Engineer: The target is an alpha/beta hydrolase from Pseudomonas otitidis: MCKALAGRLDCQVLGYPTVAPQDYDSLTEWAEQQLPKDRPFILLGESFSGPVALKLALRRPPGLRALVLACSFAHRPRPGIALLEPLIRRMPLDAVPGWLLRFALLGANAPASTLAALRHSLSLAPPACLASRLRAVATVDLRARLGELQVPLLYLQARQDRLVPARAARAMAQRTRVFGLVRLDDPHALLQAHPLASAEAIVAFSRLHLGVN

The starting nanobody, numbered sequentially along its chain, is: QVQLQESGGGLEQAGDSLRLSCAASGLTSDRDSTGWFRQAPGKEREFVAYITLRVGLEYYTNSVKGRFTISRDNAKNTVYLQMNSLKPEDTAVYYCARALSEDAYTSPGNYDYWGQGTQVTVSS

The predicted pose of the binder on its target:
Amino acid sequence: MCKALAGRLDCQVLGYPTVAPQDYDSLTEWAEQQLPKDRPFILLGESFSGPVALKLALRRPPGLRALVLACSFAHRPRPGIALLEPLIRRMPLDAVPGWLLRFALLGANAPASTLAALRHSLSLAPPACLASRLRAVATVDLRARLGELQVPLLYLQARQDRLVPARAARAMAQRTRVFGLVRLDDPHALLQAHPLASAEAIVAFSRLHLGVN
Amino acid sequence: QVQLQESGGGLEQAGDSLRLSCAASGLTSDRDSTGWFRQAPGKEREFVAYITLRVGLEYYTNSVKGRFTISRDNAKNTVYLQMNSLKPEDTAVYYCARALSEDAYTSPGNYDYWGQGTQVTVSS
């Protein structure tokens, strides 16, 4: 996606530390220190990172102009998701077959390069770290605070998302003051599957609400 | 150059659903956008929902969020408004409007073409 935004927006990708606590409060504290301090910016949270982006936006950091969430949620997306934590701790992610990753996340037709990028991203975190993140997802609920958002929220929804249900967008729409929605014919990893369509949605939203290019 | 035809209005009871359609003909582009507006008797025309046709960016006024869904079918050059959980306050003439830009958003003055309107009446 950053390549699709080149020449329109400067893009900075944050990678969470793996040696720190992996709960949303800890990750939010870390991420806040990484935010631009002297320029306007847009914050993007994808999937797991949505609640971090929401918590950051609720702190009203100087210069934040808009929040973008992709295939994400304000509260646990599936009941019982915490039951998967012991399995994640025991099973290395490199043992997951490529066909299963395509089925659940990328779409059946994902290029080998997209699958390799996903495996690389997953390999940057130990299994215990990933299991702790799953527990954070299972316990998160920010719905009561969504009305406090002071910036426009753009939600990018994947129509074929097998992990995050469509009702996650509905819960946010009903509780936020300014809510834009784009629905894409994509699986859960829509930023990797269709980076150009996602980038065009962000640019269109930015133009409308921020008066930029 | 562009003609808009609304359809699907009618009389419904509170809690029911209704779907409006806005079919466009003439010289159109996927860089256009479409808005739904409504005007109740004695009131000013107000924004209801908005969609950009190329990207599909949707917006809704606060009173209809979660109840109404705007969608487009670019192959049919038609925009829809699905109205669920209708309330008596939704009673109005509903207008579709088309702008030759993606910047029209919620302002009626930014829209270039208008339909004739279709009546929606919701009884309690």

Analyst: All structures and binding effects here are computed predictions, not measurements.

Engineer: What do Val55Phe and Glu58Val do in the nanobody's CDR2?

Analyst: Predicted affinity falls sharply, and no reliable pose emerges. Val55 rested against target Glu200 and Ala201, while Glu58 made a backbone hydrogen bond with target Leu181 and a salt bridge with Arg183. Crowding by phenylalanine or loss of that bridge could be responsible.

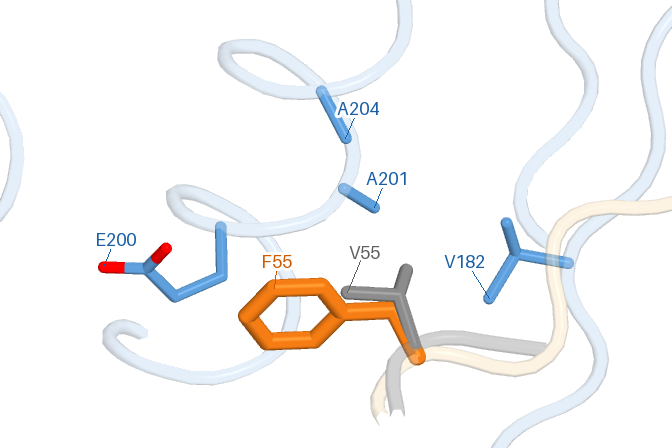
Val55Phe on the earlier pose near target Val182, Glu200, Ala201 and Ala204, with the old side chain gray, the new orange and the target blue. The close-ups each come from a single predicted structure, whose polar contacts are dashed; a bond that most other predictions lack is treated as absent in the text.

Engineer: And Leu57Asn with Asp103Leu in CDR3?

Analyst: A large predicted loss, with no dependable pose. Leu57 lay against target Gly180, Val182 and Phe205, a nonpolar patch that probably suits asparagine poorly. Asp103 only grazed target Leu208, though its share is unresolved.

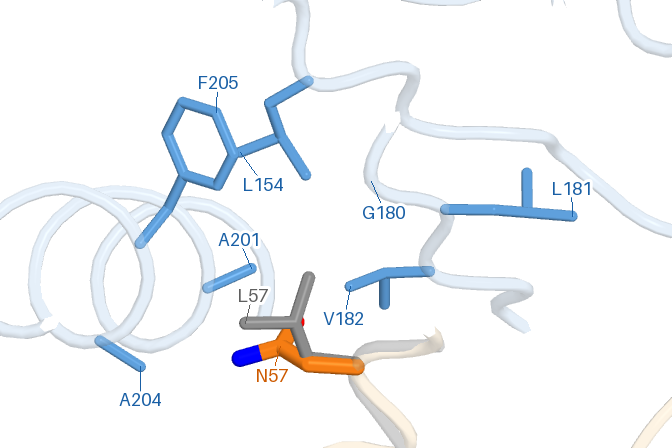
Leu57Asn on the earlier pose near target Gly180, Val182 and Phe205.

Engineer: How about Val55Tyr with Glu58Met?

Analyst: The calculation strongly disfavors them and cannot settle on a pose. Again a ring replaces the compact valine, and methionine has no charge to offer target Arg183.

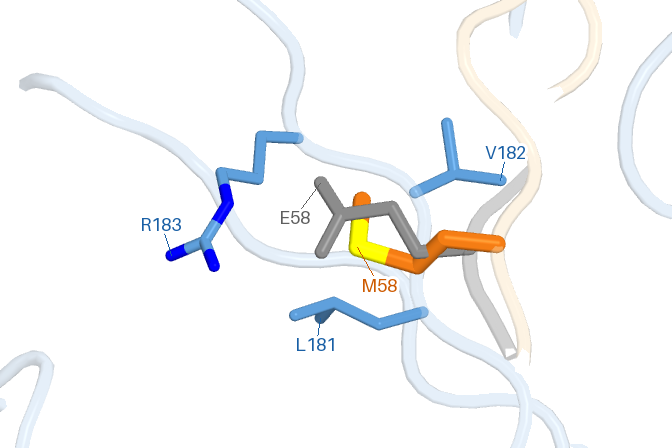
Glu58Met on the earlier pose near target Leu181, Val182 and Arg183.

Engineer: What about Glu58Lys with Tyr59Trp?

Analyst: The modelled interface deteriorates badly, leaving no trustworthy pose. Lysine could repel target Arg183. Tryptophan may fit poorly where Tyr59 touched target Phe179, Gly180, Phe205 and Leu208 and hydrogen-bonded to His209.

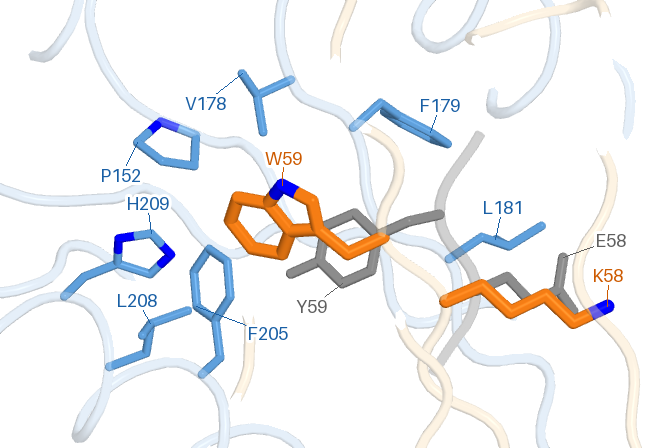
Tyr59Trp and Glu58Lys near target Phe179, Leu181, Phe205 and His209.

Engineer: What does Pro108Glu do in CDR3?

Analyst: Predicted affinity holds about level. Neither side chain contacts the target consistently, and the starting design remains the best so far.

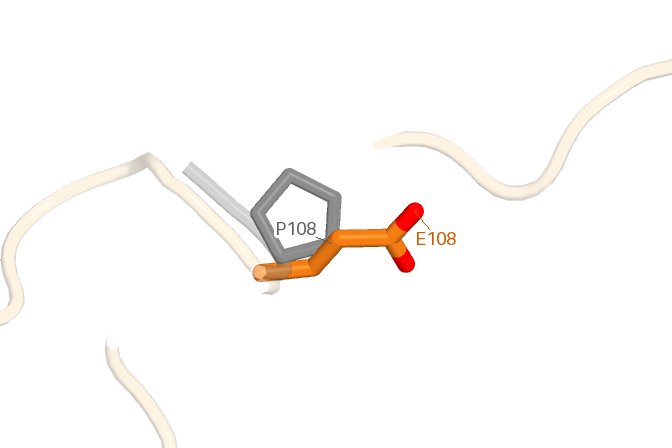
Pro108Glu, with no target residue close enough to draw.

Engineer: And Gly56Ser with Tyr59Asn in CDR2?

Analyst: A predicted loss. Serine, like glycine, only brushes target Leu181 and Val182. Asn59 keeps the hydrogen bond to target His209 but loses the ring's packing. That may matter, as may giving up glycine's backbone flexibility.

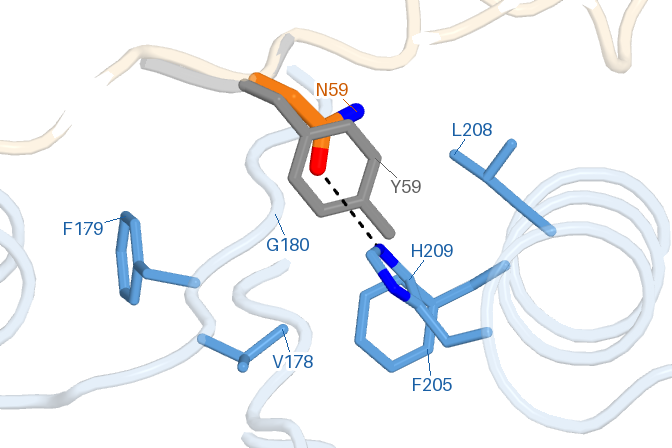
Tyr59Asn near target Phe179, Gly180, Phe205, Leu208 and His209.

Engineer: How do Leu57His and Asp103Phe fare?

Analyst: Predicted affinity falls steeply, and the pose becomes uncertain. Histidine brings a polar ring to the patch around target Val182 and Phe205, while phenylalanine adds bulk near target Leu208. Either could hurt.

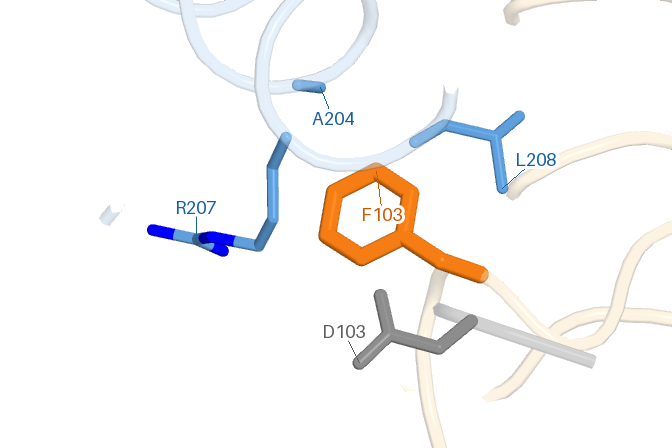
Asp103Phe on the earlier pose near target Ala204, Arg207 and Leu208.

Engineer: What about Tyr105Pro in CDR3?

Analyst: The calculation is roughly indifferent, so the edit is not kept. Tyr105's packing on target Leu208 and His209 disappears, but the nanobody's Tyr50 now touches Leu208 and hydrogen-bonds to His209, perhaps compensating.

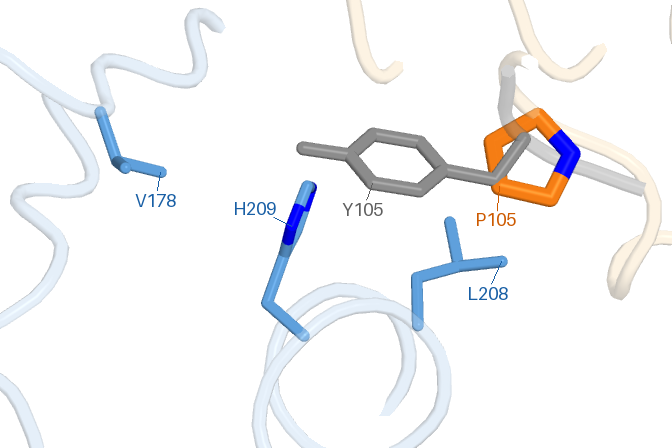
Tyr105Pro near target Val178, Leu208 and His209.

Engineer: And Gly56Tyr with Tyr105Phe?

Analyst: They bring a large predicted loss and no credible pose. Phenylalanine removes only a hydroxyl from a position that tolerated proline, so I suspect the bulky Tyr56, beside target Leu181 and Val182.

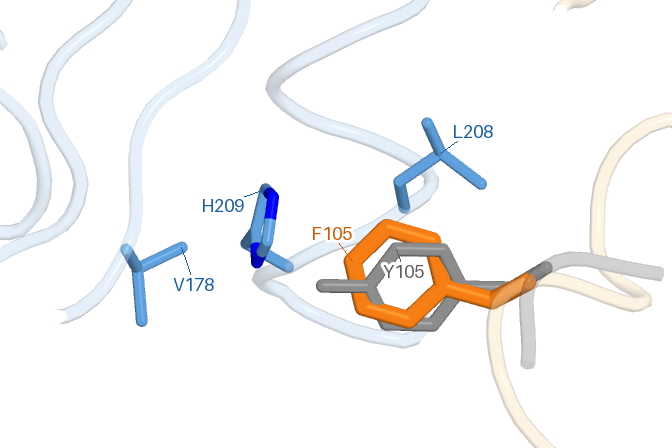
Tyr105Phe near target Val178, Leu208 and His209.

Engineer: What does Ser107Arg do in CDR3?

Analyst: Predicted affinity rises, and this becomes the best design so far. Neither serine nor arginine touches the target steadily, so the contacts leave the gain unexplained.

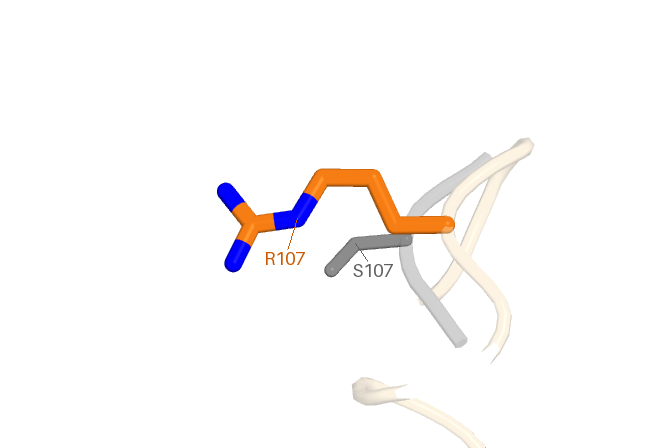
Ser107Arg, with no target residue close enough to draw.

Engineer: Building on Arg107, what about Asn110Gly in the same loop?

Analyst: The modelled interface deteriorates. Position 110 has no steady target contact either way, yet the nanobody's Tyr59 loses its packing on target Gly180, Phe205 and Leu208, while Tyr50 gains Leu208. Glycine may loosen CDR3 and shift the fit indirectly.

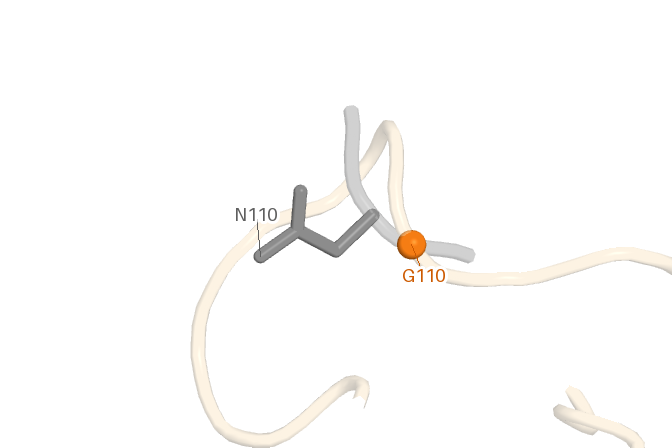
Asn110Gly, with no target residue close enough to draw.

Engineer: And Tyr59Ile alone?

Analyst: Little predicted change, and it is not carried forward. Isoleucine only skims target Phe179, Gly180, Leu208 and His209 and loses the hydrogen bond. Tyrosine's contacts therefore seem less essential than they look.

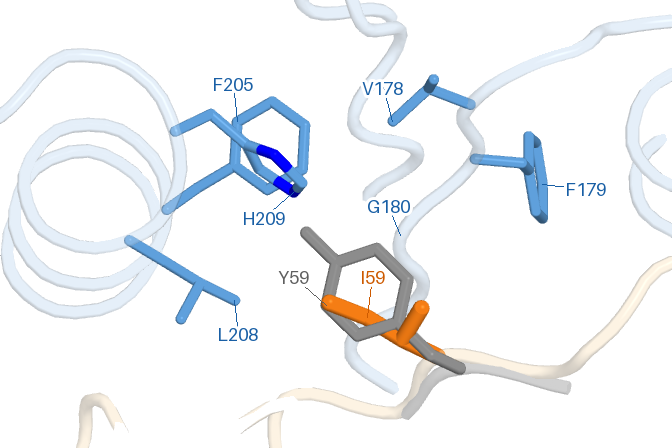
Tyr59Ile near target Phe179, Gly180, Leu208 and His209.

Engineer: What about Leu57Ala alone?

Analyst: It is heavily disfavored by the calculation, with no reliable pose. Alanine is nonpolar but probably too short to cover target Gly180, Val182 and Phe205. This round isolates Leu57 and suggests that its size matters.

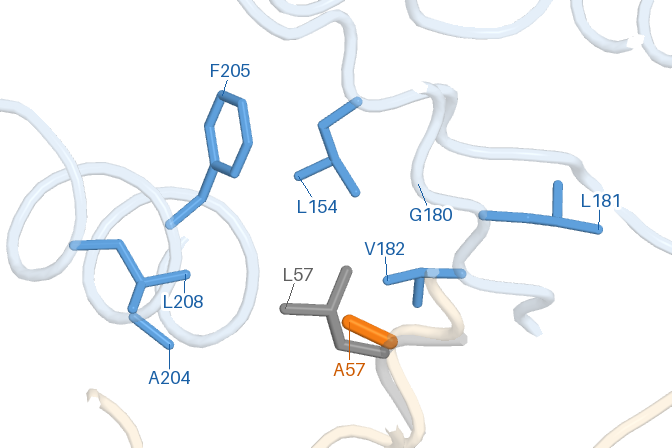
Leu57Ala near target Gly180, Val182 and Phe205.

Engineer: How do Leu53Met in CDR2 and Thr106Asn in CDR3 fare?

Analyst: The modelled interface improves, and both join Arg107 in the best design so far. Neither position contacts the target steadily, before or after. The nanobody's Arg72 no longer sits near target Arg159, possibly easing repulsion, although Tyr59 loses target Phe205 and Tyr105 loses target Leu208. Neither edit can be credited separately.

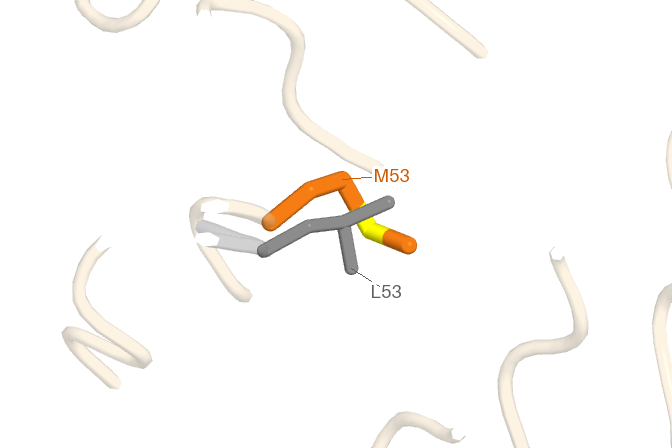
Leu53Met, with no target residue close enough to draw.

Engineer: From there, what about Val55Arg with Tyr59Asn?

Analyst: Predicted affinity falls a long way, with no convincing pose. In the best design so far, Val55 nestles against target Val182, Glu200, Ala201 and Ala204. Arginine may be too long there, despite the nearby acid. Asn59 accompanied a milder loss earlier, which points toward Arg55 without isolating it.

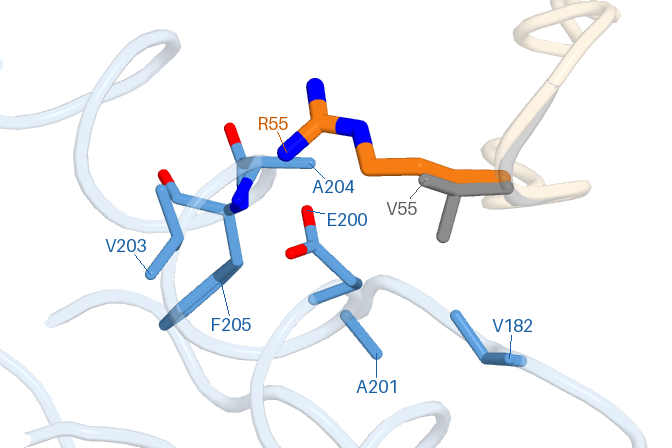
Val55Arg on the earlier pose near target Val182, Glu200, Ala201 and Ala204.

Engineer: And Gly56Leu with Tyr59His?

Analyst: The pair is disfavored by the calculation. Leu56 still only grazes target Leu181 and Val182. His59 keeps target Gly180 and the His209 hydrogen bond, trading Phe179 and Leu208 for Phe205, and the nanobody's Tyr105 picks up His209. With so much contact retained, losing glycine may be the cost.

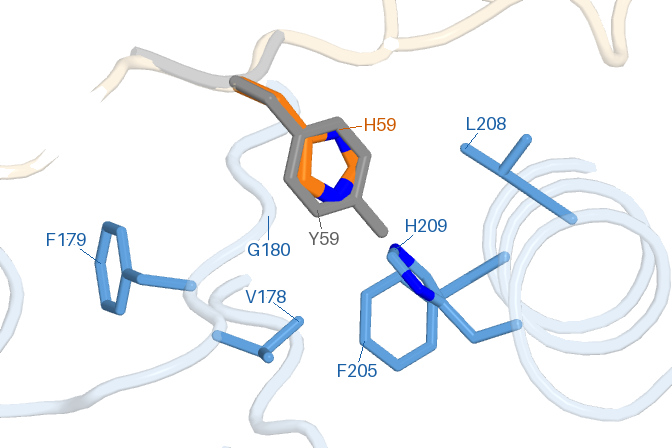
Tyr59His near target Phe179, Gly180, Phe205, Leu208 and His209.

Engineer: What about Tyr59His with Glu102Ile in CDR3?

Analyst: Predicted affinity is essentially unchanged, so neither is kept. His59 hydrogen-bonds to target His209 and the Phe179 backbone. Ile102 packs against target Ala204 and Arg207, where glutamate only brushed Arg207 and Leu208, and the nanobody's Arg54 no longer lies close to Arg207. Either both edits are neutral or their effects cancel.

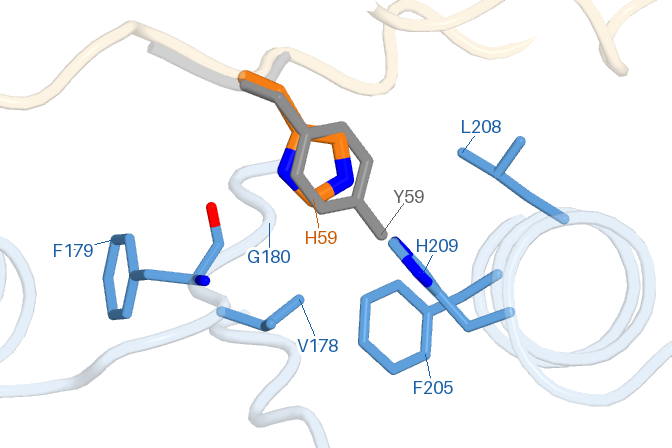
Tyr59His near target Phe179, Gly180 and His209.

Engineer: And Leu57Asp with Glu58Gln?

Analyst: A severe predicted loss, without a dependable pose. Aspartate would put a charge on the nonpolar patch at target Val182 and Phe205, while glutamine gives up the salt bridge to target Arg183.

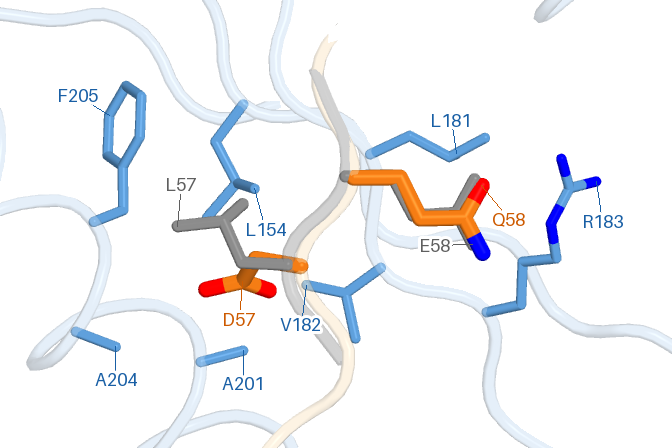
Leu57Asp and Glu58Gln on the earlier pose near target Val182, Arg183 and Phe205.

Engineer: Which design is best overall?

Analyst: The one carrying Leu53Met, Thr106Asn and Ser107Arg: QVQLQESGGGLEQAGDSLRLSCAASGLTSDRDSTGWFRQAPGKEREFVAYITMRVGLEYYTNSVKGRFTISRDNAKNTVYLQMNSLKPEDTAVYYCARALSEDAYNRPGNYDYWGQGTQVTVSS

Its predicted gain over the start is large, and its modelled interface is moderately confident.

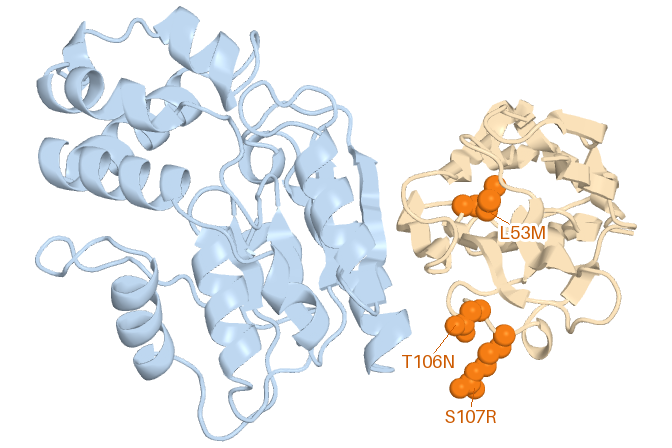
The final complex, with the target pale blue, the nanobody pale orange and the changed side chains as orange spheres.

Engineer: So what does this target want from a binder?

Analyst: The predictions favor an intact CDR2 against the target's strand around Leu181 and its helix around Phe205. The clearest preference is for a substantial aliphatic side chain, leucine, at nanobody position 57, covering target Gly180, Val182 and Phe205. They also favor compact Val55, Gly56, and acidic Glu58, which pairs with target Leu181 through the backbone and with Arg183 by charge, though those three were only changed alongside other edits. At the edges, nanobody Arg54 forms a salt bridge with target Glu200, and framework Lys65 hydrogen-bonds to the backbone of target Ala173 and Thr176.

Nanobody positions 59 and 105 look more forgiving, accepting isoleucine and proline respectively. The predicted gains come from positions without steady target contact, so the residues behind the interface deserve attention too. The calculations advise against small, polar or charged residues at 57, bulk at 55 or 56, losing the acid at 58, and glycine at 110.